Mutating a nanobody against a bacterial lipoprotein

Our target is a periplasmic or secreted lipoprotein from bacteria.

Here is its sequence, which may be just one domain: MKSISGKIFCKLLHLHGWQLQRIRGSHHIYTHPSRSEILTVPVHGNQDLKIGTLSKLLKDAGLTEHDF

Here is the starting nanobody, numbered sequentially along the chain: EVQLLESGGGEVQPGGSLRLSCAASGFTVRLSRMSWYRQAPGKQREWVSTITAIAKTYYAESVKGRFTISRDNAKNTLYLQMSSLRAEDTAVYYCAKTEFPEDYDDDQDGDKIYWGQGTLVTVKP

Here is the predicted structure of the unmutated complex.
């Protein structure tokens, strides 16, 4: 699985019903009105997310690589 | 300039139906995250339903199976079809658009939400 940047992941979250609640430093904090999870996306310019971080975020967001 | 104009509210008997409309200008509804919220007297505004740019829909538990969010891209209009209405559905209903900016400032308090002025739905006792 090829990683993507935190910026791109945030855009995908918006497409899937997630809403940005707050930015704290480099951490963009998302919630979804139908889910209980709170997502923290590290955003460092255009730097790709580490694969482990992306995998955890996908799982917590209820998404897979097929949602890209 | 983003504008959202709700209509279709009114009085209805329990078990009845209404369709709310939200005419939008200054942006494209099809490409936007659009939502309905409502506020009953003396209560906080609460989320009702969302449709995303990729046409995924989401509903609050209290309205699932009774309300349907949709849009008409040719008319740039968002809809909420309400059925099986109950007294607890009485509220002012708001159309909302969530802004998805290209860049965020570090001190941003979250996504910006644009609100319509609301349309009153009253379900008679």
């Amino acid at each position: 699985m090829k990683s993507i940047s935190g910026k791109i992941f945030c855009k995908l979250l918006h497409l899937h019903g997630w809403q940005l609640q707050r930015i704290r430093g480099s951490h963009h904090i998302y919630t979804h009105p139908s889910r209980s999870e709170i997502l923290t996306v590290p955003v460092h310019g255009n730097q790709d997310l580490k694969i482990g971080t992306l995998s955890k975020l996908l799982k917590d967001a209820g998404l897979t690589e097929h949602d890209f | 300039e983003v504008q959202l104009l709700e209509s279709g509210g009114g009085e209805v008997q329990p078990g009845g139906s209404l369709r709310l409309s939200c005419a939008a200008s200054g942006f494209t509804v099809r490409l936007s995250r659009m939502s309905w919220y409502r506020q009953a007297p003396g209560k906080q505004r609460e989320w009702v339903s969302t449709i995303t740019a990729i046409a995924k829909t989401y509903y609050a538990e209290s309205v699932k199976g009774r309300f349907t969010i949709s849009r008409d891209n040719a008319k740039n209009t968002l809809y909420l079809q309400m059925s099986s209405l109950r007294a607890e559905d009485t509220a002012v209903y708001y159309c909302a658009k969530t802004e998805f900016p290209e860049d965020y400032d570090d001190d941003q308090d979250g996504d910006k939400i644009y609100w319509g002025q609301g349309t009153l739905v009253t379900v008679k006792p």

All the structures and binding effects we discuss are predictions rather than measurements, and they may be mistaken.

Variant 1. We begin with R33G+T52Y, and the prediction, in summary, is a setback. The binder loses a long, charged side chain in CDR1 and gains a bulky ring in CDR2. Neither version can be placed reliably on the target, so we have no contacts to explain the result. The starting nanobody remains our parent sequence, the best design so far and the one we mutate next.

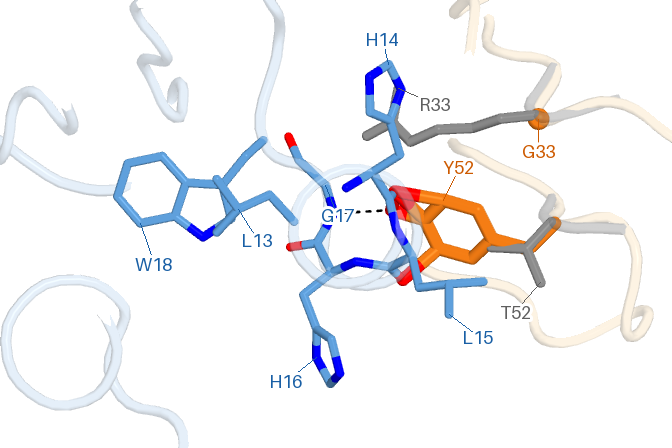
R33G+T52Y near target residues Leu13 to Trp18, with the binders overlaid, old side chains in gray, new ones in orange and target residues in blue. Here and below, any dashes link polar atoms that lie close in one sampled model; the text counts only contacts that most of the models share.

Variant 2. If the binder acquires F100S+D106L, we expect a less stable complex. In CDR3, an aromatic ring gives way to a small hydroxyl group, and an acid to a hydrophobic side chain. The binding geometry is still uncertain, so we cannot say which matters, and we keep neither.

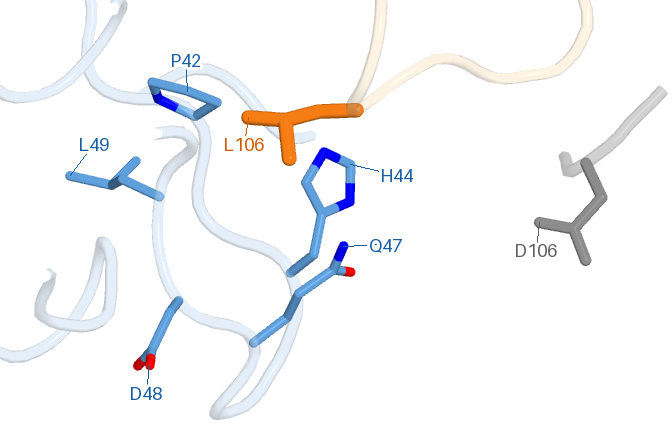
D106L in an overlay of the binders, near target Pro42, His44, Gln47, Asp48 and Leu49.

Variant 3. The R33S+I54W variant shows reduced predicted binding. Binder position 33 becomes small and polar, while position 54 in CDR2 takes a large indole ring. That extra hydrophobic surface brings no well-defined complex, and the parent sequence stays.

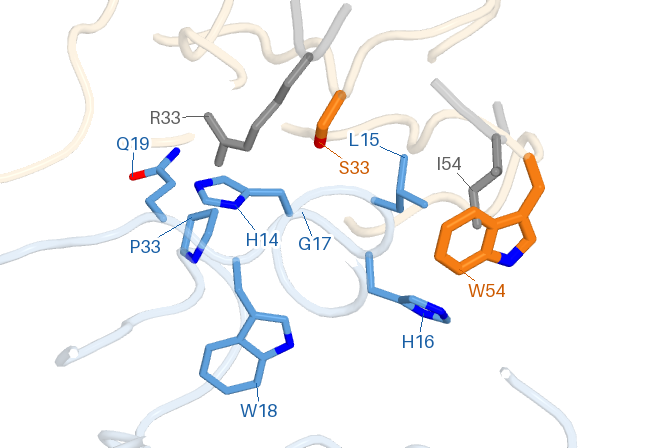
R33S+I54W beside target residues His14 to Gln19 and Pro33.

Variant 4. In this binder, Y58D+Y104V is predicted to reduce binding. CDR2 and CDR3 each give up a tyrosine, a residue that often serves antibody interfaces well. Without a trustworthy arrangement of the two proteins, we cannot tell whether that is the cause. Both mutations are dropped.

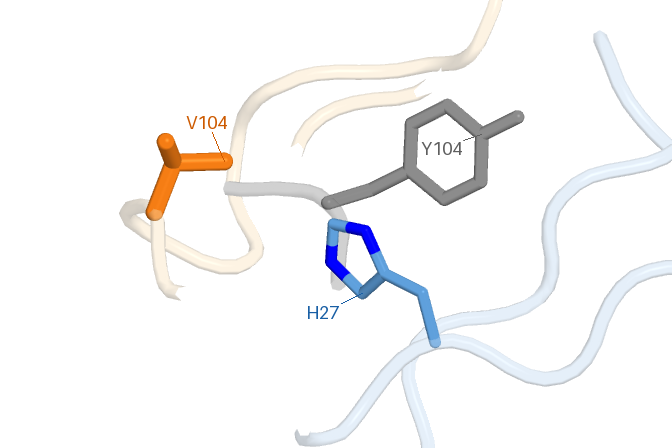
Y104V near target His27, with the binders superposed.

Variant 5. A53F+Y104L behaves as a compromised binder in the calculation. It adds a ring to CDR2 and replaces one in CDR3 with an aliphatic side chain. Again there are no dependable contacts to interpret, and we stay with the starting sequence.

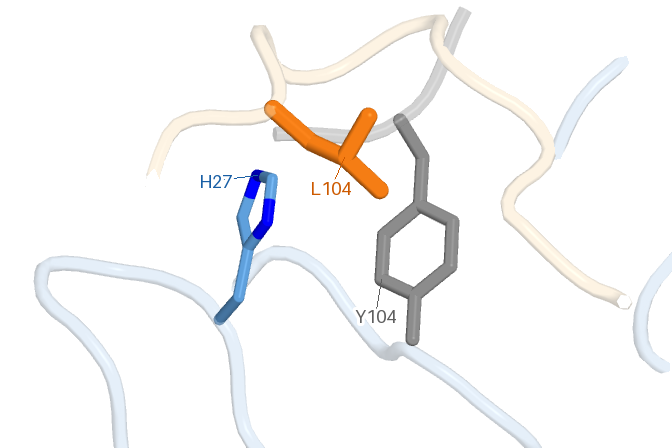
Y104L in an overlay, alongside target His27.

Variant 6. With A53V+D106Y, the modelled complex seems more loosely bound. Both binder side chains grow, and CDR3 sheds a negative charge. Where the nanobody sits remains unresolved, so the result goes unexplained and neither mutation is retained.

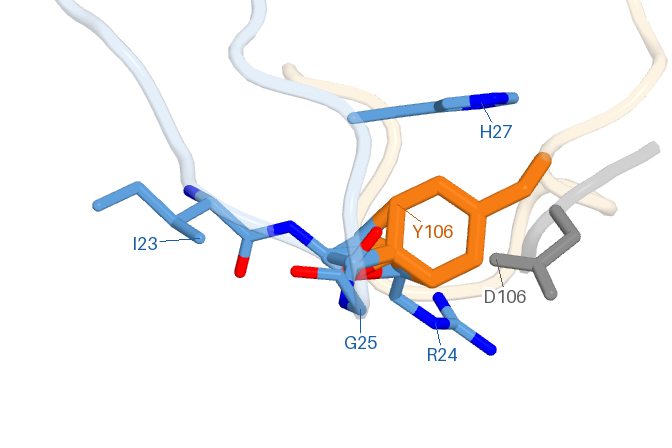
A superposed view of D106Y near target Ile23, Arg24, Gly25 and His27.

Variant 7. For Y104K+I113L, the computed verdict is a setback. CDR3 exchanges a ring for a flexible, positively charged side chain, and an isoleucine for its isomer. We still have no credible interface from which to read a reason, and the parent sequence is unchanged.

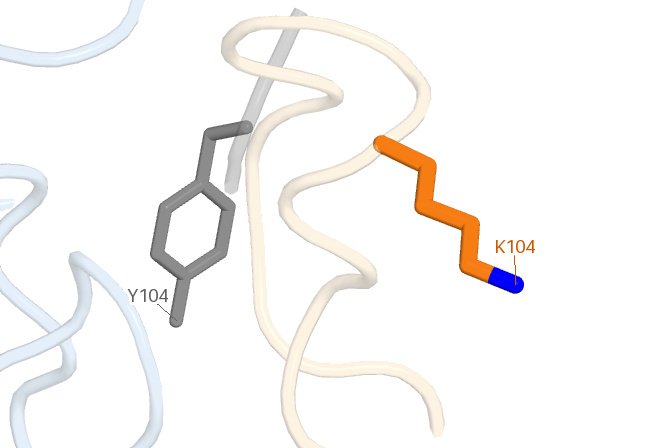
Y104K in the overlaid binders, with no target residue close enough to draw.

Variant 8. Assuming the binder acquires R33L+D105E, the complex is predicted to be far more stable. We now have a defined binding mode. Binder Leu33 in CDR1 rests against target His14 and Gly17, where a helix runs into a loop, while binder Glu105 only grazes target Ile23. Leucine plausibly suits its patch because it covers the surface without burying a charge, as arginine might. Glycine and serine, tried here earlier alongside other mutations, offer much less to pack with. The contacts therefore point toward Leu33, but no variant separates it from Glu105. Both enter the parent sequence.

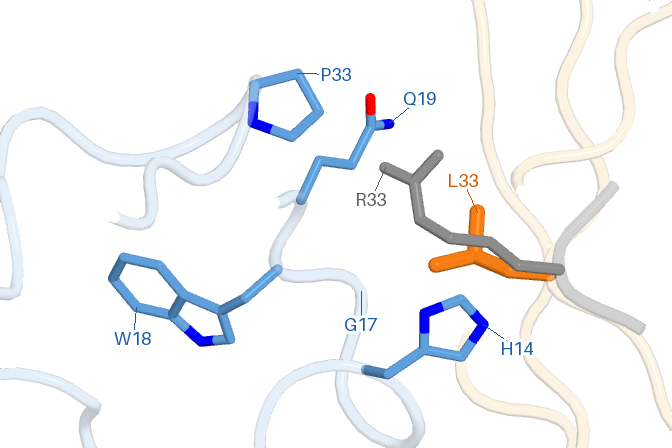
R33L among target His14, Gly17, Trp18, Gln19 and Pro33.

Variant 9. The T57I variant shows improved binding in the prediction. Neither threonine nor isoleucine at this CDR2 position makes a lasting contact with the target, so the contacts do not explain the gain. Both are beta-branched, and the more hydrophobic one might help settle the binder's own loop, though that is conjecture. We carry Ile57 forward.

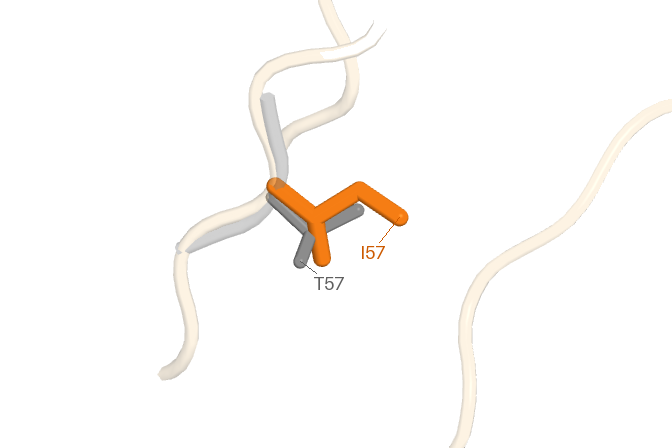
T57I on the binder, with no target residue near enough to appear.

Variant 10. In this binder, D111A+I113T boosts predicted binding. Beforehand, binder Asp111 shares a backbone-to-backbone hydrogen bond with Leu20 on a target strand, and its side chain both touches that leucine and bonds to its backbone. Alanine keeps only the bond between backbones. Binder Thr113, meanwhile, gives up isoleucine's faint contact with target Gln19. Elsewhere in CDR3, Pro101 replaces Tyr104 against target Leu20, and Asp106 gains a backbone-to-backbone bond with target Gly25. This suggests that the loop as a whole sits better, although we cannot credit either mutation alone. Both join the parent sequence.

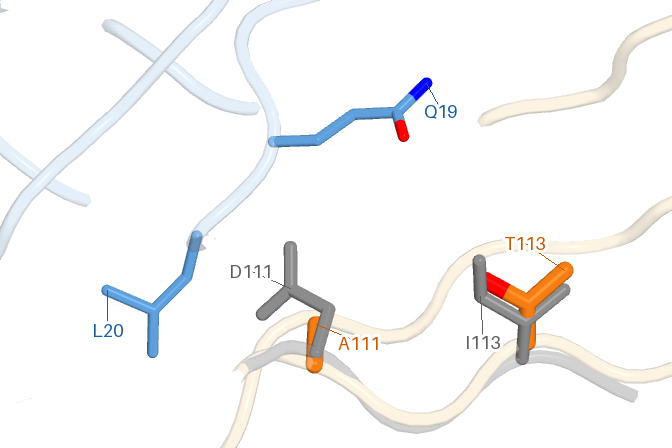
D111A+I113T next to target Gln19 and Leu20.

Variant 11. D107N+A111S is computed to bind about as well as the parent sequence. Binder Ser111 keeps the main-chain bond with target Leu20 and adds a side-chain bond to the same backbone. Binder residue 107 stays peripheral, brushing target Leu20 and Ile23 instead of Ile23 and Arg24. The bond between binder Asp106 and target Gly25 disappears, so gain and loss may cancel. We do not adopt the pair.

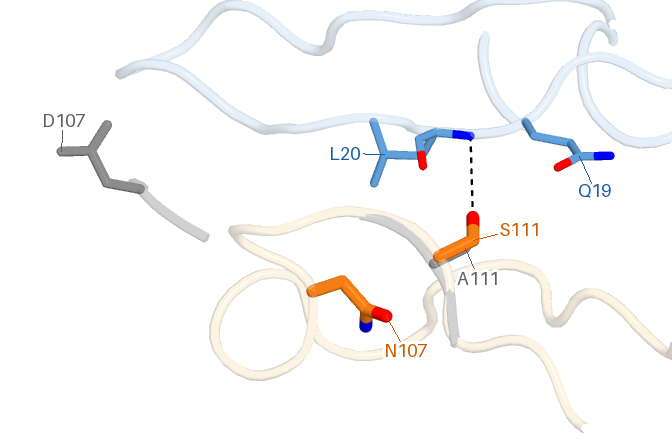
D107N+A111S in an overlay, with target Gln19 and Leu20.

Variant 12. With D106T, the predicted complex seems about as tightly bound. Binder Asp106 lies against target Gly25 and bonds with it backbone to backbone, whereas threonine holds no persistent contact. We can infer that this attachment to the target loop contributes little overall. The parent sequence keeps Asp106.

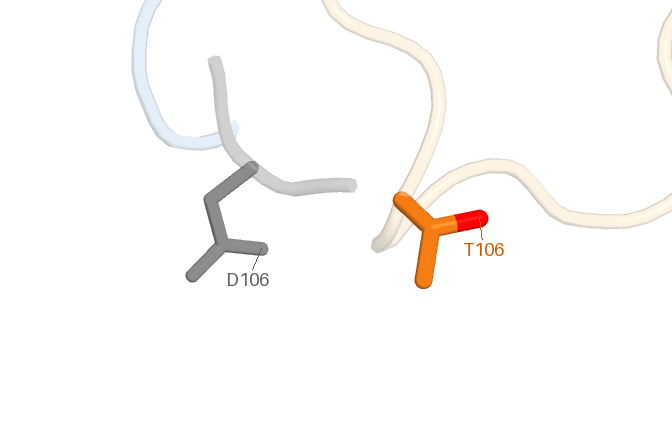
D106T in the superposed binders, with no target residue within drawing range.

Variant 13. Our summary for Y104F is a neutral change in predicted binding. Binder Phe104 sits against target Ile23 and His28 just as the tyrosine does, which suggests that the ring does the packing and the hydroxyl is dispensable. Nearby, binder Asp107 gains a main-chain bond with target Ile23 as binder Asp106 loses its bond with target Gly25. Tyr104 stays.

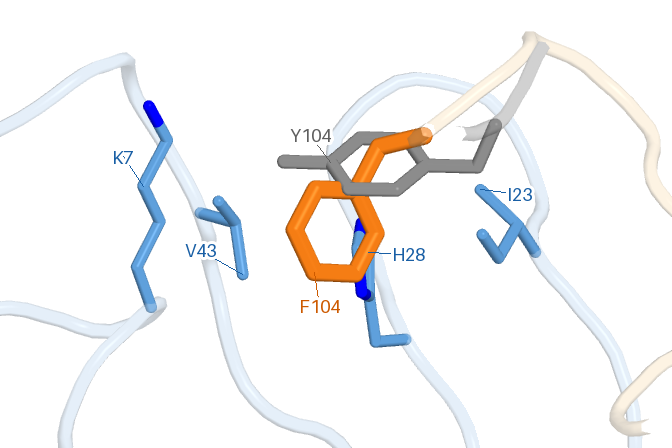
Y104F with target Lys7, Ile23, His28 and Val43.

Variant 14. Should the binder acquire S35R+Y104S, we expect a far less stable complex. In the parent sequence, Ser35 lightly touches target Gln19, and Tyr104 leans on target Ile23 and His28. The variant no longer has a reliable position on the target. Arginine may be too large for the space at 35, and serine cannot replace the ring's packing at 104. Either or both could be responsible, and both are discarded.

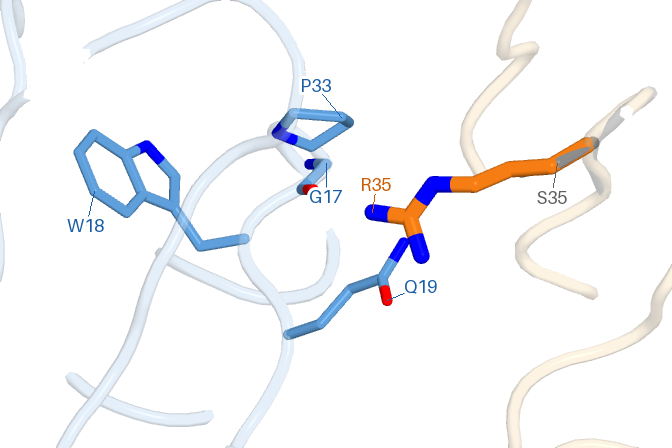
S35R laid onto the parent complex, near target Gly17, Trp18, Gln19 and Pro33.

Variant 15. The Y58D+D107N variant shows greatly reduced binding in the model. In the parent sequence, Tyr58 lies against target His16 and His32 and hydrogen-bonds to the His16 backbone, while Asp107 only skims target Ile23 and Arg24. After mutation, the binding mode is undefined. Because D107N is tolerated in variant 11, albeit with another partner, suspicion falls on Y58D, which puts a short, charged group in place of a broad ring. We keep the parent sequence.

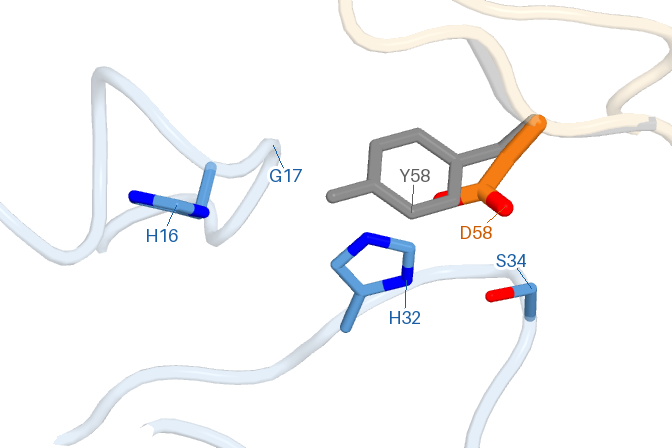
Y58D placed on the parent complex, with target His16, Gly17, His32 and Ser34.

Variant 16. In this binder, T52Y sharply reduces predicted binding. Binder Thr52 nestles against Leu15 near the end of the target helix and hydrogen-bonds to its backbone. With tyrosine, no dependable placement remains, and this time a single mutation is responsible. Probably the ring does not fit so close to the helix, and its hydroxyl reaches too far to make the same bond. Thr52 is retained.

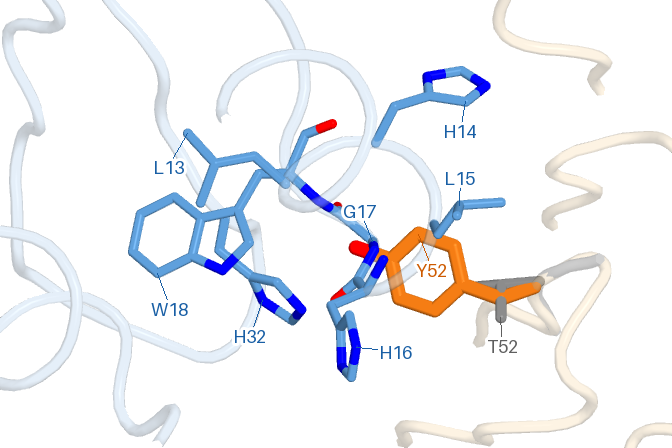
T52Y superposed on the parent complex, beside target residues Leu13 to Trp18 and His32.

Variant 17. T52N+E105V is predicted to be a severely compromised binder. The nanobody docks differently. Its residue 52 leaves target Leu15 and, as asparagine, hydrogen-bonds to target Gln21 and the Leu20 backbone. Its residue 105 trades a glancing contact with target Ile23 for packing against His27. These new interactions apparently fail to make up for the original arrangement, though we cannot tell which mutation drives the shift. Neither is kept.

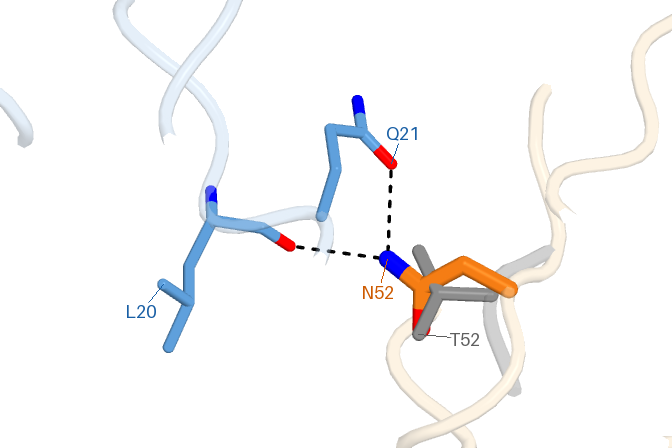
T52N near target Leu20 and Gln21, with the parent binder laid onto the variant.

Variant 18. With Y58F+D109G, the computed complex seems roughly as tightly bound as before. Binder Phe58 loses the hydrogen bond to the target His16 backbone but still rests on His16 and His32. Binder residue 109 remains in marginal contact with target Gln21 and Arg22, and the bond from binder Asp106 to target Gly25 is lost. Set beside variant 15, this suggests that the ring at 58 matters more than its hydroxyl. The parent sequence stands.

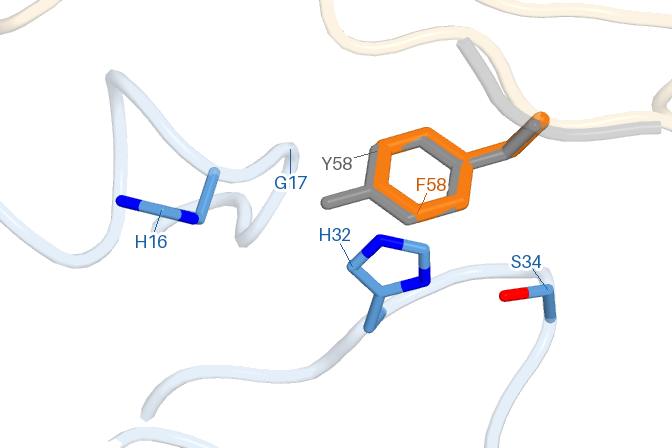
Y58F beside target His16, Gly17, His32 and Ser34.

The best design overall is therefore variant 10, carrying R33L+T57I+D105E+D111A+I113T. It is predicted to bind far better than the starting nanobody, and its interface is modelled with confidence.

Here is its sequence: EVQLLESGGGEVQPGGSLRLSCAASGFTVRLSLMSWYRQAPGKQREWVSTITAIAKIYYAESVKGRFTISRDNAKNTLYLQMSSLRAEDTAVYYCAKTEFPEDYEDDQDGAKTYWGQGTLVTVKP

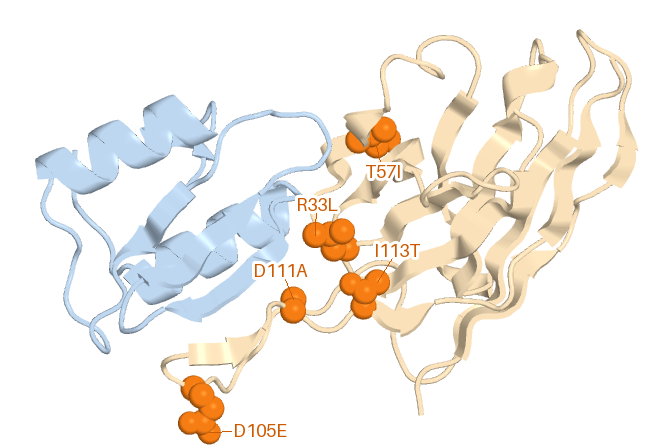
The whole final complex, with the target in pale blue, the binder in pale orange and side chains that differ from the start as orange spheres.

So what does this target want from a binder? Around its helix, the predictions favor closely fitted, mostly uncharged side chains. That means leucine at binder position 33 against target His14 and Gly17, a compact, hydrogen-bonding threonine at 52 against target Leu15, and an aromatic ring at 58 against target His16 and His32. Binder Ile54, Lys56 and Phe100 cover more of the helix, and framework Trp47 meets target Pro33 and Ser34.

Along the target's strand, the predictions favor a CDR3 that pairs through its backbone, with binder Gln108, Gly110 and Ala111 bonding to target Ile23, Gln21 and Leu20, respectively. Binder Thr98 and Pro101 add packing, as does tyrosine or phenylalanine at 104. A small, neutral residue suits position 111, whereas 106, 107 and 109 appear more permissive. Ile57 is favored without a steady contact, and Glu105 and Thr113 belong to favorable pairs without being tested alone.

The predictions argue most directly against a bulky ring at binder position 52. On the less certain evidence of paired mutations, they also discourage asparagine at 52, valine at 105, arginine at 35, and replacing the rings at 58 and 104 with small polar or charged side chains.